# Mutating a minibinder against SigI

The target was RNA polymerase sigma factor SigI from Bacillota.

Target sequence: MTKLFKILKKRKTIEERIRDIQEGNEEEKNSIIQEHIPFIKKILSQQLGRYIEIENDDMFSIGLMAFNEAIDKYETSRGKFLSFAAIVIKNRSIDQLRKQSRTSNEVIVSQMIGDDGEASSTDHMASVESFENRVEAKVDMGIFIKRMAEFQVTLDDLINEAPRHMDTRLNAIKIGRYVHENHQLKEKLLRRKKLPTSELMKELMVSKKVVQGSRKFIIAVILILDSNLDTMKEYISQVEGGDYIDE

Starting minibinder: MSKSEKRRKALRKILKIIAEYLGEELSEEEEEELIIIMLFYGVPPFIYEFGLPDEVYDTLEEIIDEL

Structure prediction before any mutation:
Amino acid sequence: MTKLFKILKKRKTIEERIRDIQEGNEEEKNSIIQEHIPFIKKILSQQLGRYIEIENDDMFSIGLMAFNEAIDKYETSRGKFLSFAAIVIKNRSIDQLRKQSRTSNEVIVSQMIGDDGEASSTDHMASVESFENRVEAKVDMGIFIKRMAEFQVTLDDLINEAPRHMDTRLNAIKIGRYVHENHQLKEKLLRRKKLPTSELMKELMVSKKVVQGSRKFIIAVILILDSNLDTMKEYISQVEGGDYIDE
Amino acid sequence: MSKSEKRRKALRKILKIIAEYLGEELSEEEEEELIIIMLFYGVPPFIYEFGLPDEVYDTLEEIIDEL
Repeated sequence: MTKLFKILKKRKTIEERIRDIQEGNEEEKNSIIQEHIPFIKKILSQQLGRYIEIENDDMFSIGLMAFNEAIDKYETSRGKFLSFAAIVIKNRSIDQLRKQSRTSNEVIVSQMIGDDGEASSTDHMASVESFENRVEAKVDMGIFIKRMAEFQVTLDDLINEAPRHMDTRLNAIKIGRYVHENHQLKEKLLRRKKLPTSELMKELMVSKKVVQGSRKFIIAVILILDSNLDTMKEYISQVEGGDYIDE
Repeated sequence: MSKSEKRRKALRKILKIIAEYLGEELSEEEEEELIIIMLFYGVPPFIYEFGLPDEVYDTLEEIIDEL
């Protein structure tokens, strides 16, 4: 992925953030750890097979150290970071329990293998899932372009018809979202390959000139919203205004 | 030259300038995707995502004025 697309993405995946930390951004490490305290507590509680809440502060400290170790040791070949981190936390919690083993019989249950066997399976599954997601994303862009062609909309058409001014572009995007969210209008569009102009004029109280002047752009908006192009959907939401810039 | 061809050429020129500054080369597929993004996002907001020097922005703004 080129630098341009990374800059436009605005949100880094956790794996990208881990890579940044490993390359020297130590301030980001504290941020990631703080964000994932609930995850660490969840994994510890699940692994020990008991109701473990606040009274086990030593174990929480072990979980934090394990999460920090996972950040330092993570490699993309290990699959998704959170899956890897869960395994490290589990292993360290069990090691700590063995050192404390004079105590509770119920802690020793269901153990574990004592190594990363299940983790390896999880890592392989995570890696397969990641690969399929990338392939599916490339196919989705091609499908979007091909669907536009079914509606007789080309990239050149968009270059000509895309609104230059923000207010006009926002209005066209809102019309497109209205159609996408209205099951009957969307079904009519997809079947007839034509924008339902009369219904739009009536329901949104917009002129024929407005709807037809951006017709191909509005169709493209609808097809993006009806796709798996999550990044493009995010850009459309950002244009729609501050209340849509959630998250 | 048609209106569409002039606008496409200007959009590609914008992308080449940004890519050159960032030390990248764009495939045709990447250019088409970025052009689509510019059309929905808006060209002025798009270029300001990259934190470019003022003199680069001056050049980009001249191209935008020709759109």

All structures were modelled, and effects on binding were predicted from those models rather than measured.

## Variant 1

Together, p.Glu30Ile and p.Glu32Val left predicted binding about the same, so the starting sequence remained the working design. In the binder's second helix, Ile30 lost the glutamate's contact with target Phe5, while Val32 still met target Leu155. The pose shifted, but the added hydrophobicity brought no net gain.

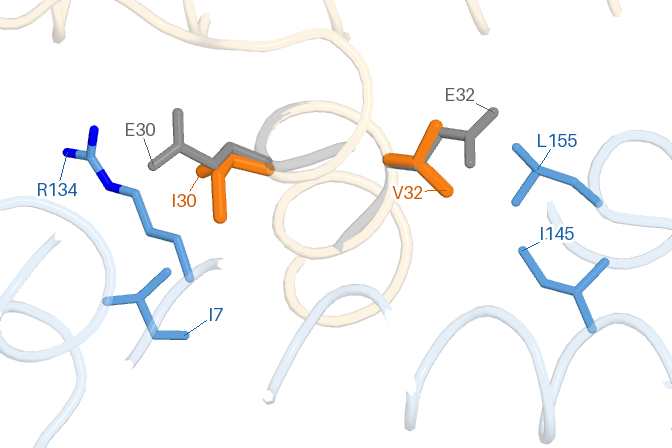
p.Glu30Ile and p.Glu32Val near target Ile7, Arg134, Ile145 and Leu155, with old side chains gray, new ones orange and target residues blue. Dashes in these pictures mark polar contacts in a single prediction; the text goes by what most predictions agree on, which may be fewer bonds.

## Variant 2

The calculation was indifferent to p.Phe40Leu, which was set aside. Binder Phe40 had packed against target Leu158, Phe217, Ala220, Val221, Ile224 and Met232. The smaller leucine retained Phe217 and Ile224, reached Ile236 and made a backbone hydrogen bond to target Arg169. This hydrophobic pocket apparently did not require a ring.

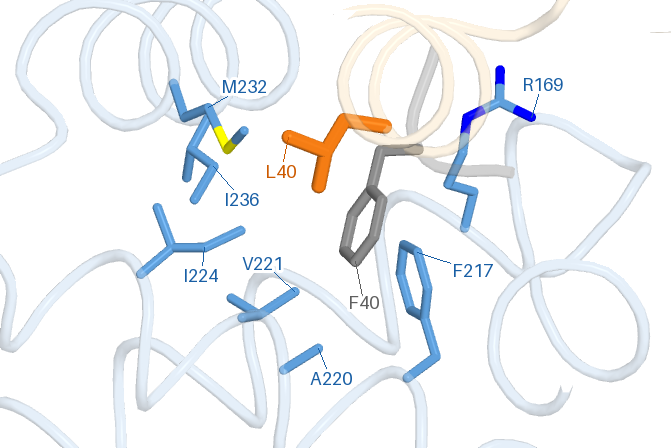
p.Phe40Leu among target Arg169, Phe217, Ile224 and Ile236.

## Variant 3

Predicted binding was weaker with p.Arg7Leu and p.Leu39Met, and both were dropped. Leu7, in the binder's first helix, still touched target Ile159 and Arg164 but could not supply arginine's hydrogen bond to the Ile159 backbone. Met39 kept leucine's partners, target Leu158, Ile159 and Ala162. The lost bond was a plausible cause, though methionine's flexibility could also have mattered.

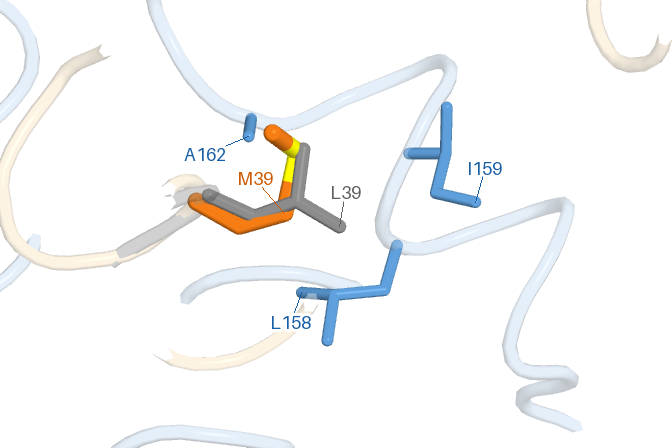
p.Leu39Met beside target Leu158, Ile159 and Ala162.

## Variant 4

The pair p.Leu22Phe and p.Leu39Ile was disfavored by the calculation and discarded. Binder Phe22 added target Ile7 to the existing contacts with Lys3 and Leu4, while binder Ile39 exchanged target Ala162 for Phe217. Isoleucine's branching near the backbone may have suited this helical site poorly, but the mutations were not separated.

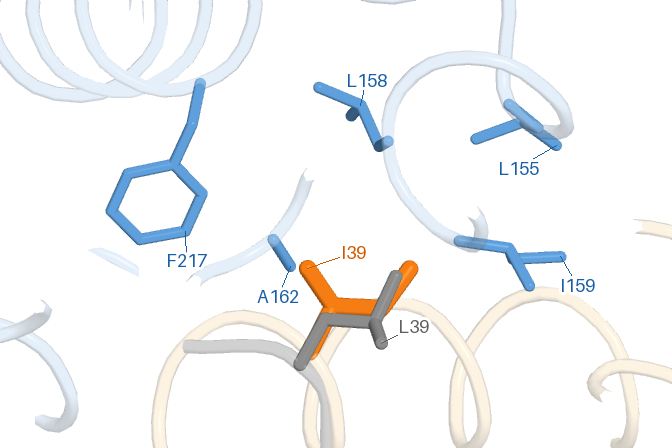
p.Leu39Ile with target Leu158, Ile159, Ala162 and Phe217.

## Variant 5

With p.Leu22Tyr and p.Phe50Ile, predicted binding was stronger, and this became the working design. Binder Tyr22 lost steady contact with the target, and Ile50, in the third helix, kept target Leu4 but released Ile7 and Leu8. As the pose shifted, binder Tyr48 gained packing against target Phe39 and a backbone hydrogen bond to His36. The benefit may therefore have come from repositioning.

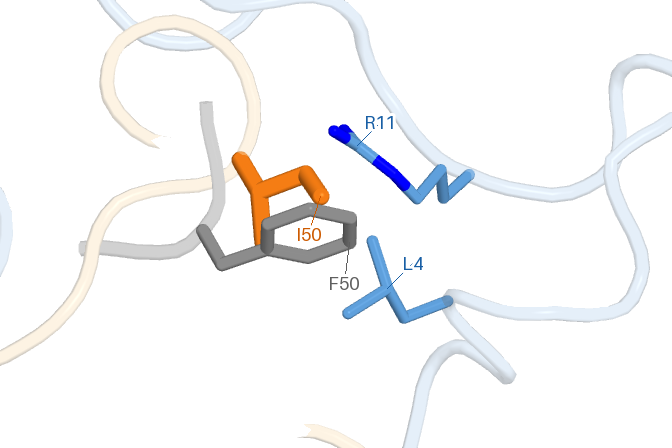
p.Phe50Ile near target Leu4 and Arg11.

## Variant 6

Introducing p.Ile35Ala and p.Asp54Glu made little difference to the prediction, and neither was kept. Binder Ala35 no longer reached target Ile159. The longer Glu54, in the fourth helix, preserved the salt bridge to target Lys41 and packing on Ile37, and added target Ile54. Gain and loss may have cancelled.

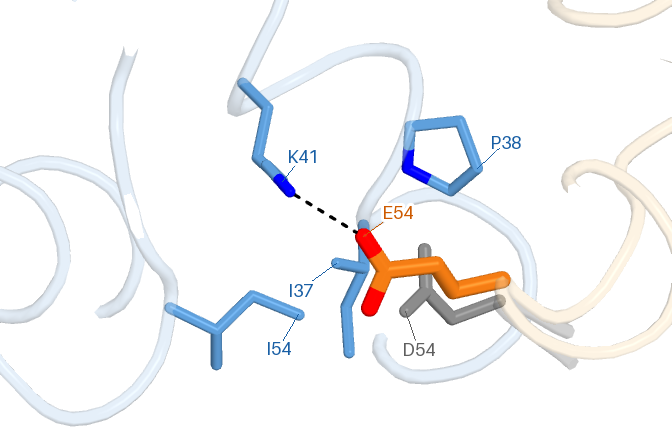
p.Asp54Glu with target Ile37, Pro38, Lys41 and Ile54.

## Variant 7

The working design stayed in place after p.Asp65Asn and p.Leu67Phe proved neutral in the calculation. A backbone hydrogen bond with target Arg164 moved from the binder's terminal residue to Asn65, leaving Phe67 only grazing that arginine. One interaction seemed simply to replace another.

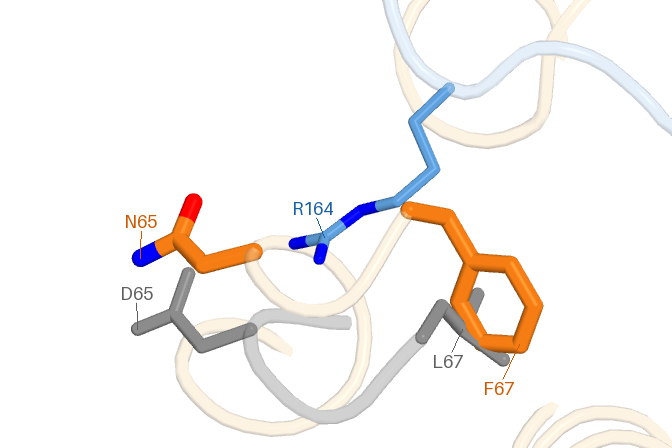
p.Asp65Asn and p.Leu67Phe beside target Arg164.

## Variant 8

Combining p.Phe40Leu with p.Tyr41Phe was favored by the calculation, and both entered the working design. Binder Leu40 again settled against target Phe217, Ile224 and Ile236. Without the hydroxyl, binder Phe41 lost a hydrogen bond to target Gln238, but it still packed on Tyr235, Gln238 and Val239 and gained a backbone hydrogen bond to Arg169. Leu40 alone had been neutral, which pointed to Phe41 or the pairing, although that earlier comparison used a different background.

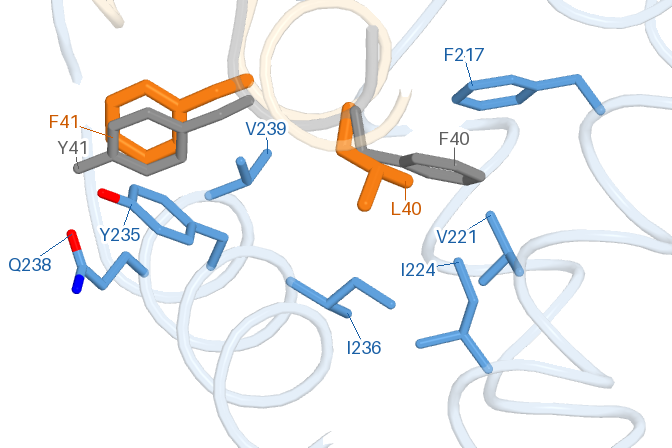
p.Phe40Leu and p.Tyr41Phe among target Phe217, Ile224, Tyr235, Ile236, Gln238 and Val239.

## Variant 9

Predicted binding was essentially unchanged by p.Ser27Thr, which was not retained. Neither residue in this binder loop made lasting contact with the target, so the extra methyl group probably had nothing to pack against.

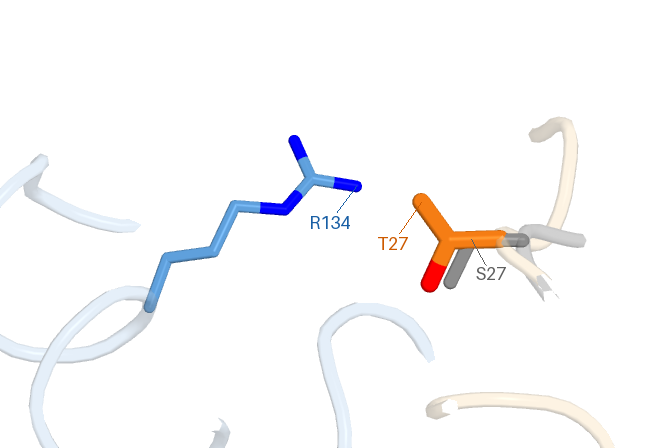
p.Ser27Thr near target Arg134.

## Variant 10

On its own, p.Ile37Met weakened predicted binding, so isoleucine stayed. Methionine kept target Met232 and Tyr235 and also reached Phe5. Elsewhere, binder Leu52 lost its backbone hydrogen bond with target Glu35, and binder Phe41 and Asp54 lost packing on target Gln238 and Ile37, respectively. The longer side chain may have unsettled the wider fit.

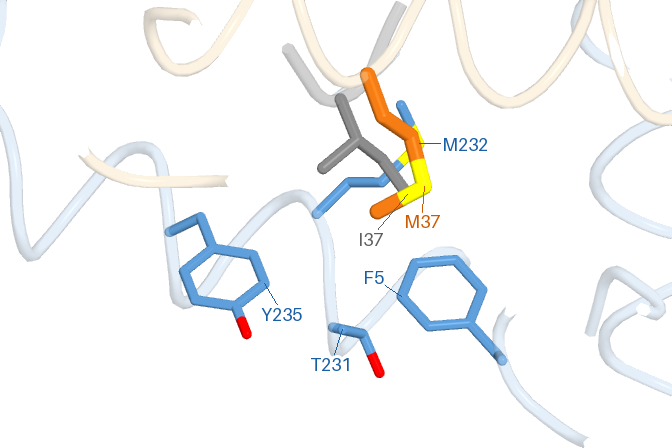
p.Ile37Met with target Phe5, Thr231, Met232 and Tyr235.

## Variant 11

The mutation p.Ser4Ala had no clear predicted effect and was left out. Both serine and alanine at this binder position only brushed target Asp156, Ile159 and Asn160, suggesting that the hydroxyl contributed little.

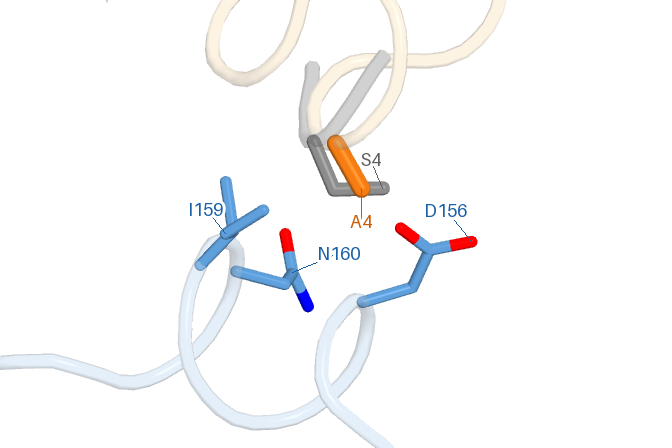
p.Ser4Ala near target Asp156, Ile159 and Asn160.

## Variant 12

Pairing p.Lys3Glu with p.Ser4Ala gave similar predicted binding to the working design, which stood. Binder Lys3 had lain near the like-charged target Arg164, but Glu3 formed no salt bridge and merely skimmed target Asn160. Ala4 remained peripheral. Any repulsion relieved at this edge was probably minor.

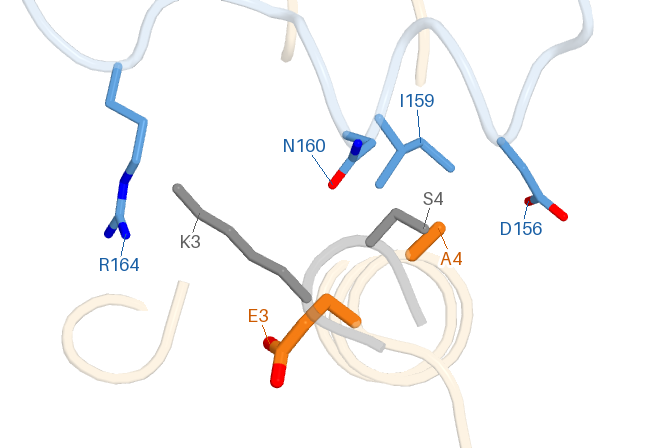
p.Lys3Glu and p.Ser4Ala near target Asp156, Ile159, Asn160 and Arg164.

## Variant 13

The calculation neither favored nor disfavored p.Leu40Ile with p.Phe41Gln, and they were not adopted. Binder Ile40 traded target Phe217 and Ile224 for Tyr235 while keeping Ile236. Binder Gln41 held target Tyr235 but lost Gln238 and Val239. Both backbone hydrogen bonds to target Arg169 survived, which may have helped offset the reduced packing.

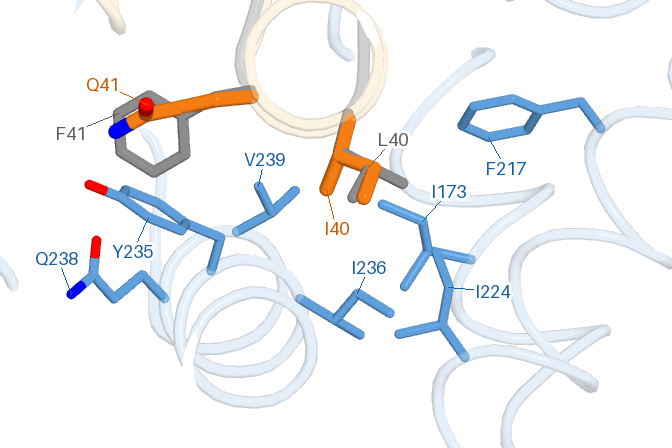
p.Leu40Ile and p.Phe41Gln among target Phe217, Ile224, Tyr235, Ile236, Gln238 and Val239.

## Variant 14

Stronger binding was predicted for p.Glu32Trp, which joined the working design. Binder Glu32 had packed only on target Leu155, whereas tryptophan spread across Phe144, Ile145, Met148, Thr154, Leu155 and Leu158. Binder Arg12 also gained a salt bridge to target Asp156. The broad indole ring probably filled a hydrophobic patch that glutamate, and the small valine of variant 1, could not cover.

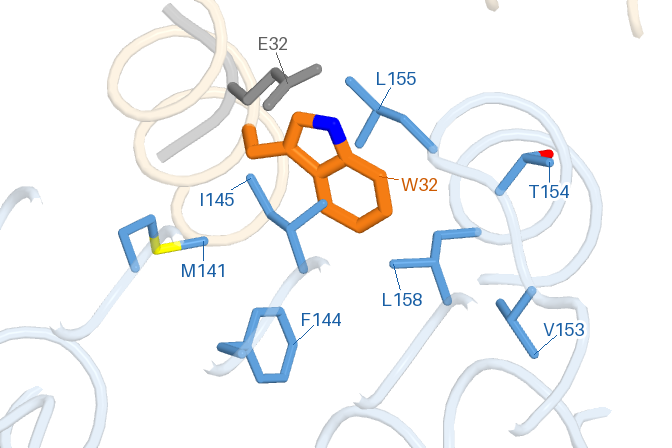
p.Glu32Trp against target Phe144, Ile145, Thr154, Leu155 and Leu158.

## Variant 15

Predicted binding was far weaker with p.Leu11Ile and p.Leu40Glu, and the pair was rejected. Binder Leu11 had rested on target Ile159, and Leu40 on target Ile173, Phe217 and Ile236. The variant could not be placed reliably, so its contacts were unknown. Burying a carboxylate in a pocket that had accepted phenylalanine, leucine and isoleucine was the likelier problem, though it was not tested alone.

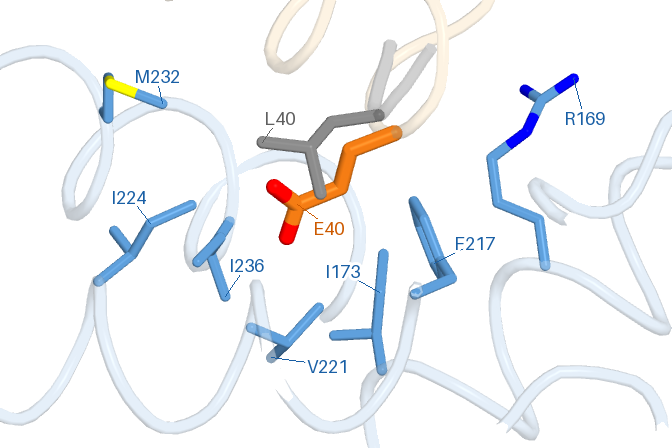
p.Leu40Glu overlaid on the earlier pose, with target Arg169, Ile173, Phe217 and Ile236.

## Variant 16

The calculation disfavored p.Ile37Met with p.Ile50Phe, so both isoleucines remained. Binder Met37 extended its contacts to target Phe5, Leu8 and Thr231, and binder Phe50 added target Leu4 to Ile7 and Leu8. However, binder Arg12 lost its salt bridge to target Asp156, and binder Arg7 its hydrogen bond to the target Ala162 backbone. As in variant 10, extra local packing seemed to cost polar interactions elsewhere.

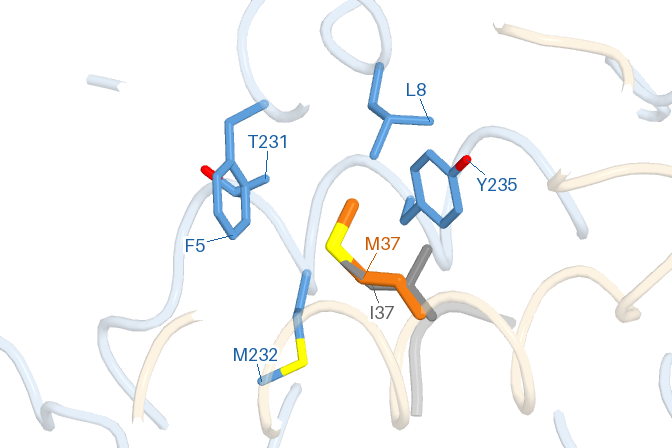
p.Ile37Met with target Phe5, Leu8, Thr231, Met232 and Tyr235.

## Variant 17

The charge reversal p.Glu31Lys was strongly disfavored by the calculation and was not kept. Binder Glu31 had packed on target Leu155, which lysine scarcely reached. The pose shifted, binder Arg7 lost its packing and hydrogen bond with target Ile159, and binder Leu40 left target Ile173. Glu31 had no salt bridge to the target, so its own contacts did not explain the size of the effect.

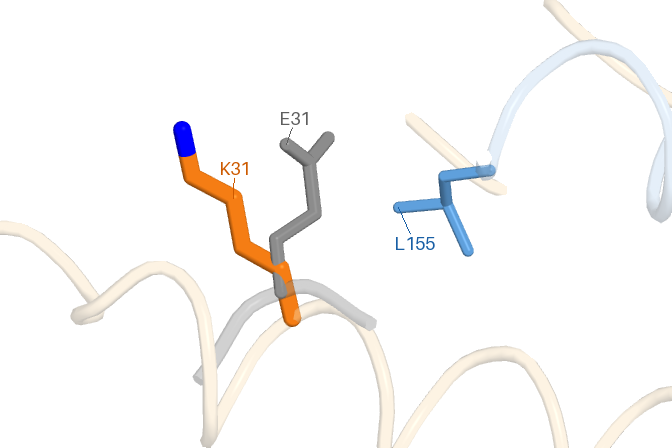
p.Glu31Lys beside target Leu155.

## The final design

Variant 14 was the best overall, carrying p.Leu22Tyr, p.Glu32Trp, p.Phe40Leu, p.Tyr41Phe and p.Phe50Ile. Its predicted binding was far stronger than that of the starting design, and its interface was modelled with confidence.

Final sequence: MSKSEKRRKALRKILKIIAEYYGEELSEEEEWELIIIMLLFGVPPFIYEIGLPDEVYDTLEEIIDEL

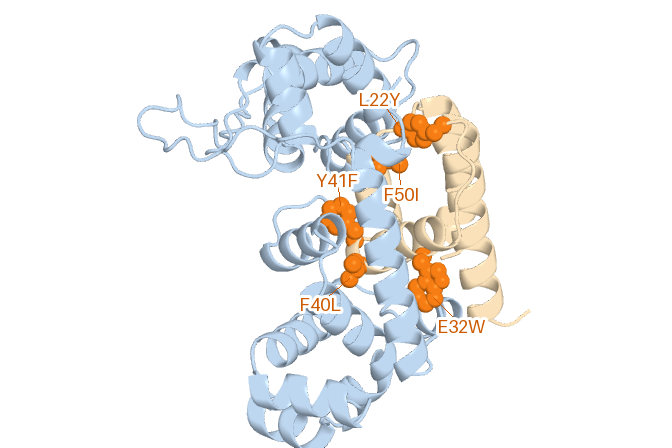
The final complex, with the target pale blue, the binder pale orange and side chains that differ from the start as orange spheres.

## What the predictions favored

The binder's second helix carried the hydrophobic center of the interface. The predictions favored tryptophan at binder position 32, against the target patch from Phe144 to Leu158, and isoleucine at 37, against target Met232 and Tyr235. Position 40 accepted several hydrophobic side chains, with Leu40 and Phe41 a favored pair. Binder Leu39 and the Tyr22/Ile50 combination were also preferred, though only on evidence from paired mutations.

Around this center, the best model used binder Arg7 to hydrogen-bond to the target backbone, Arg12 to pair with target Asp156, and an acidic residue at 54 to pair with target Lys41. Changes at binder positions 3, 4, 27, 65 and 67 mattered little. The predictions argued against lysine at binder position 31, methionine at 37 and, probably, an acidic side chain at 40.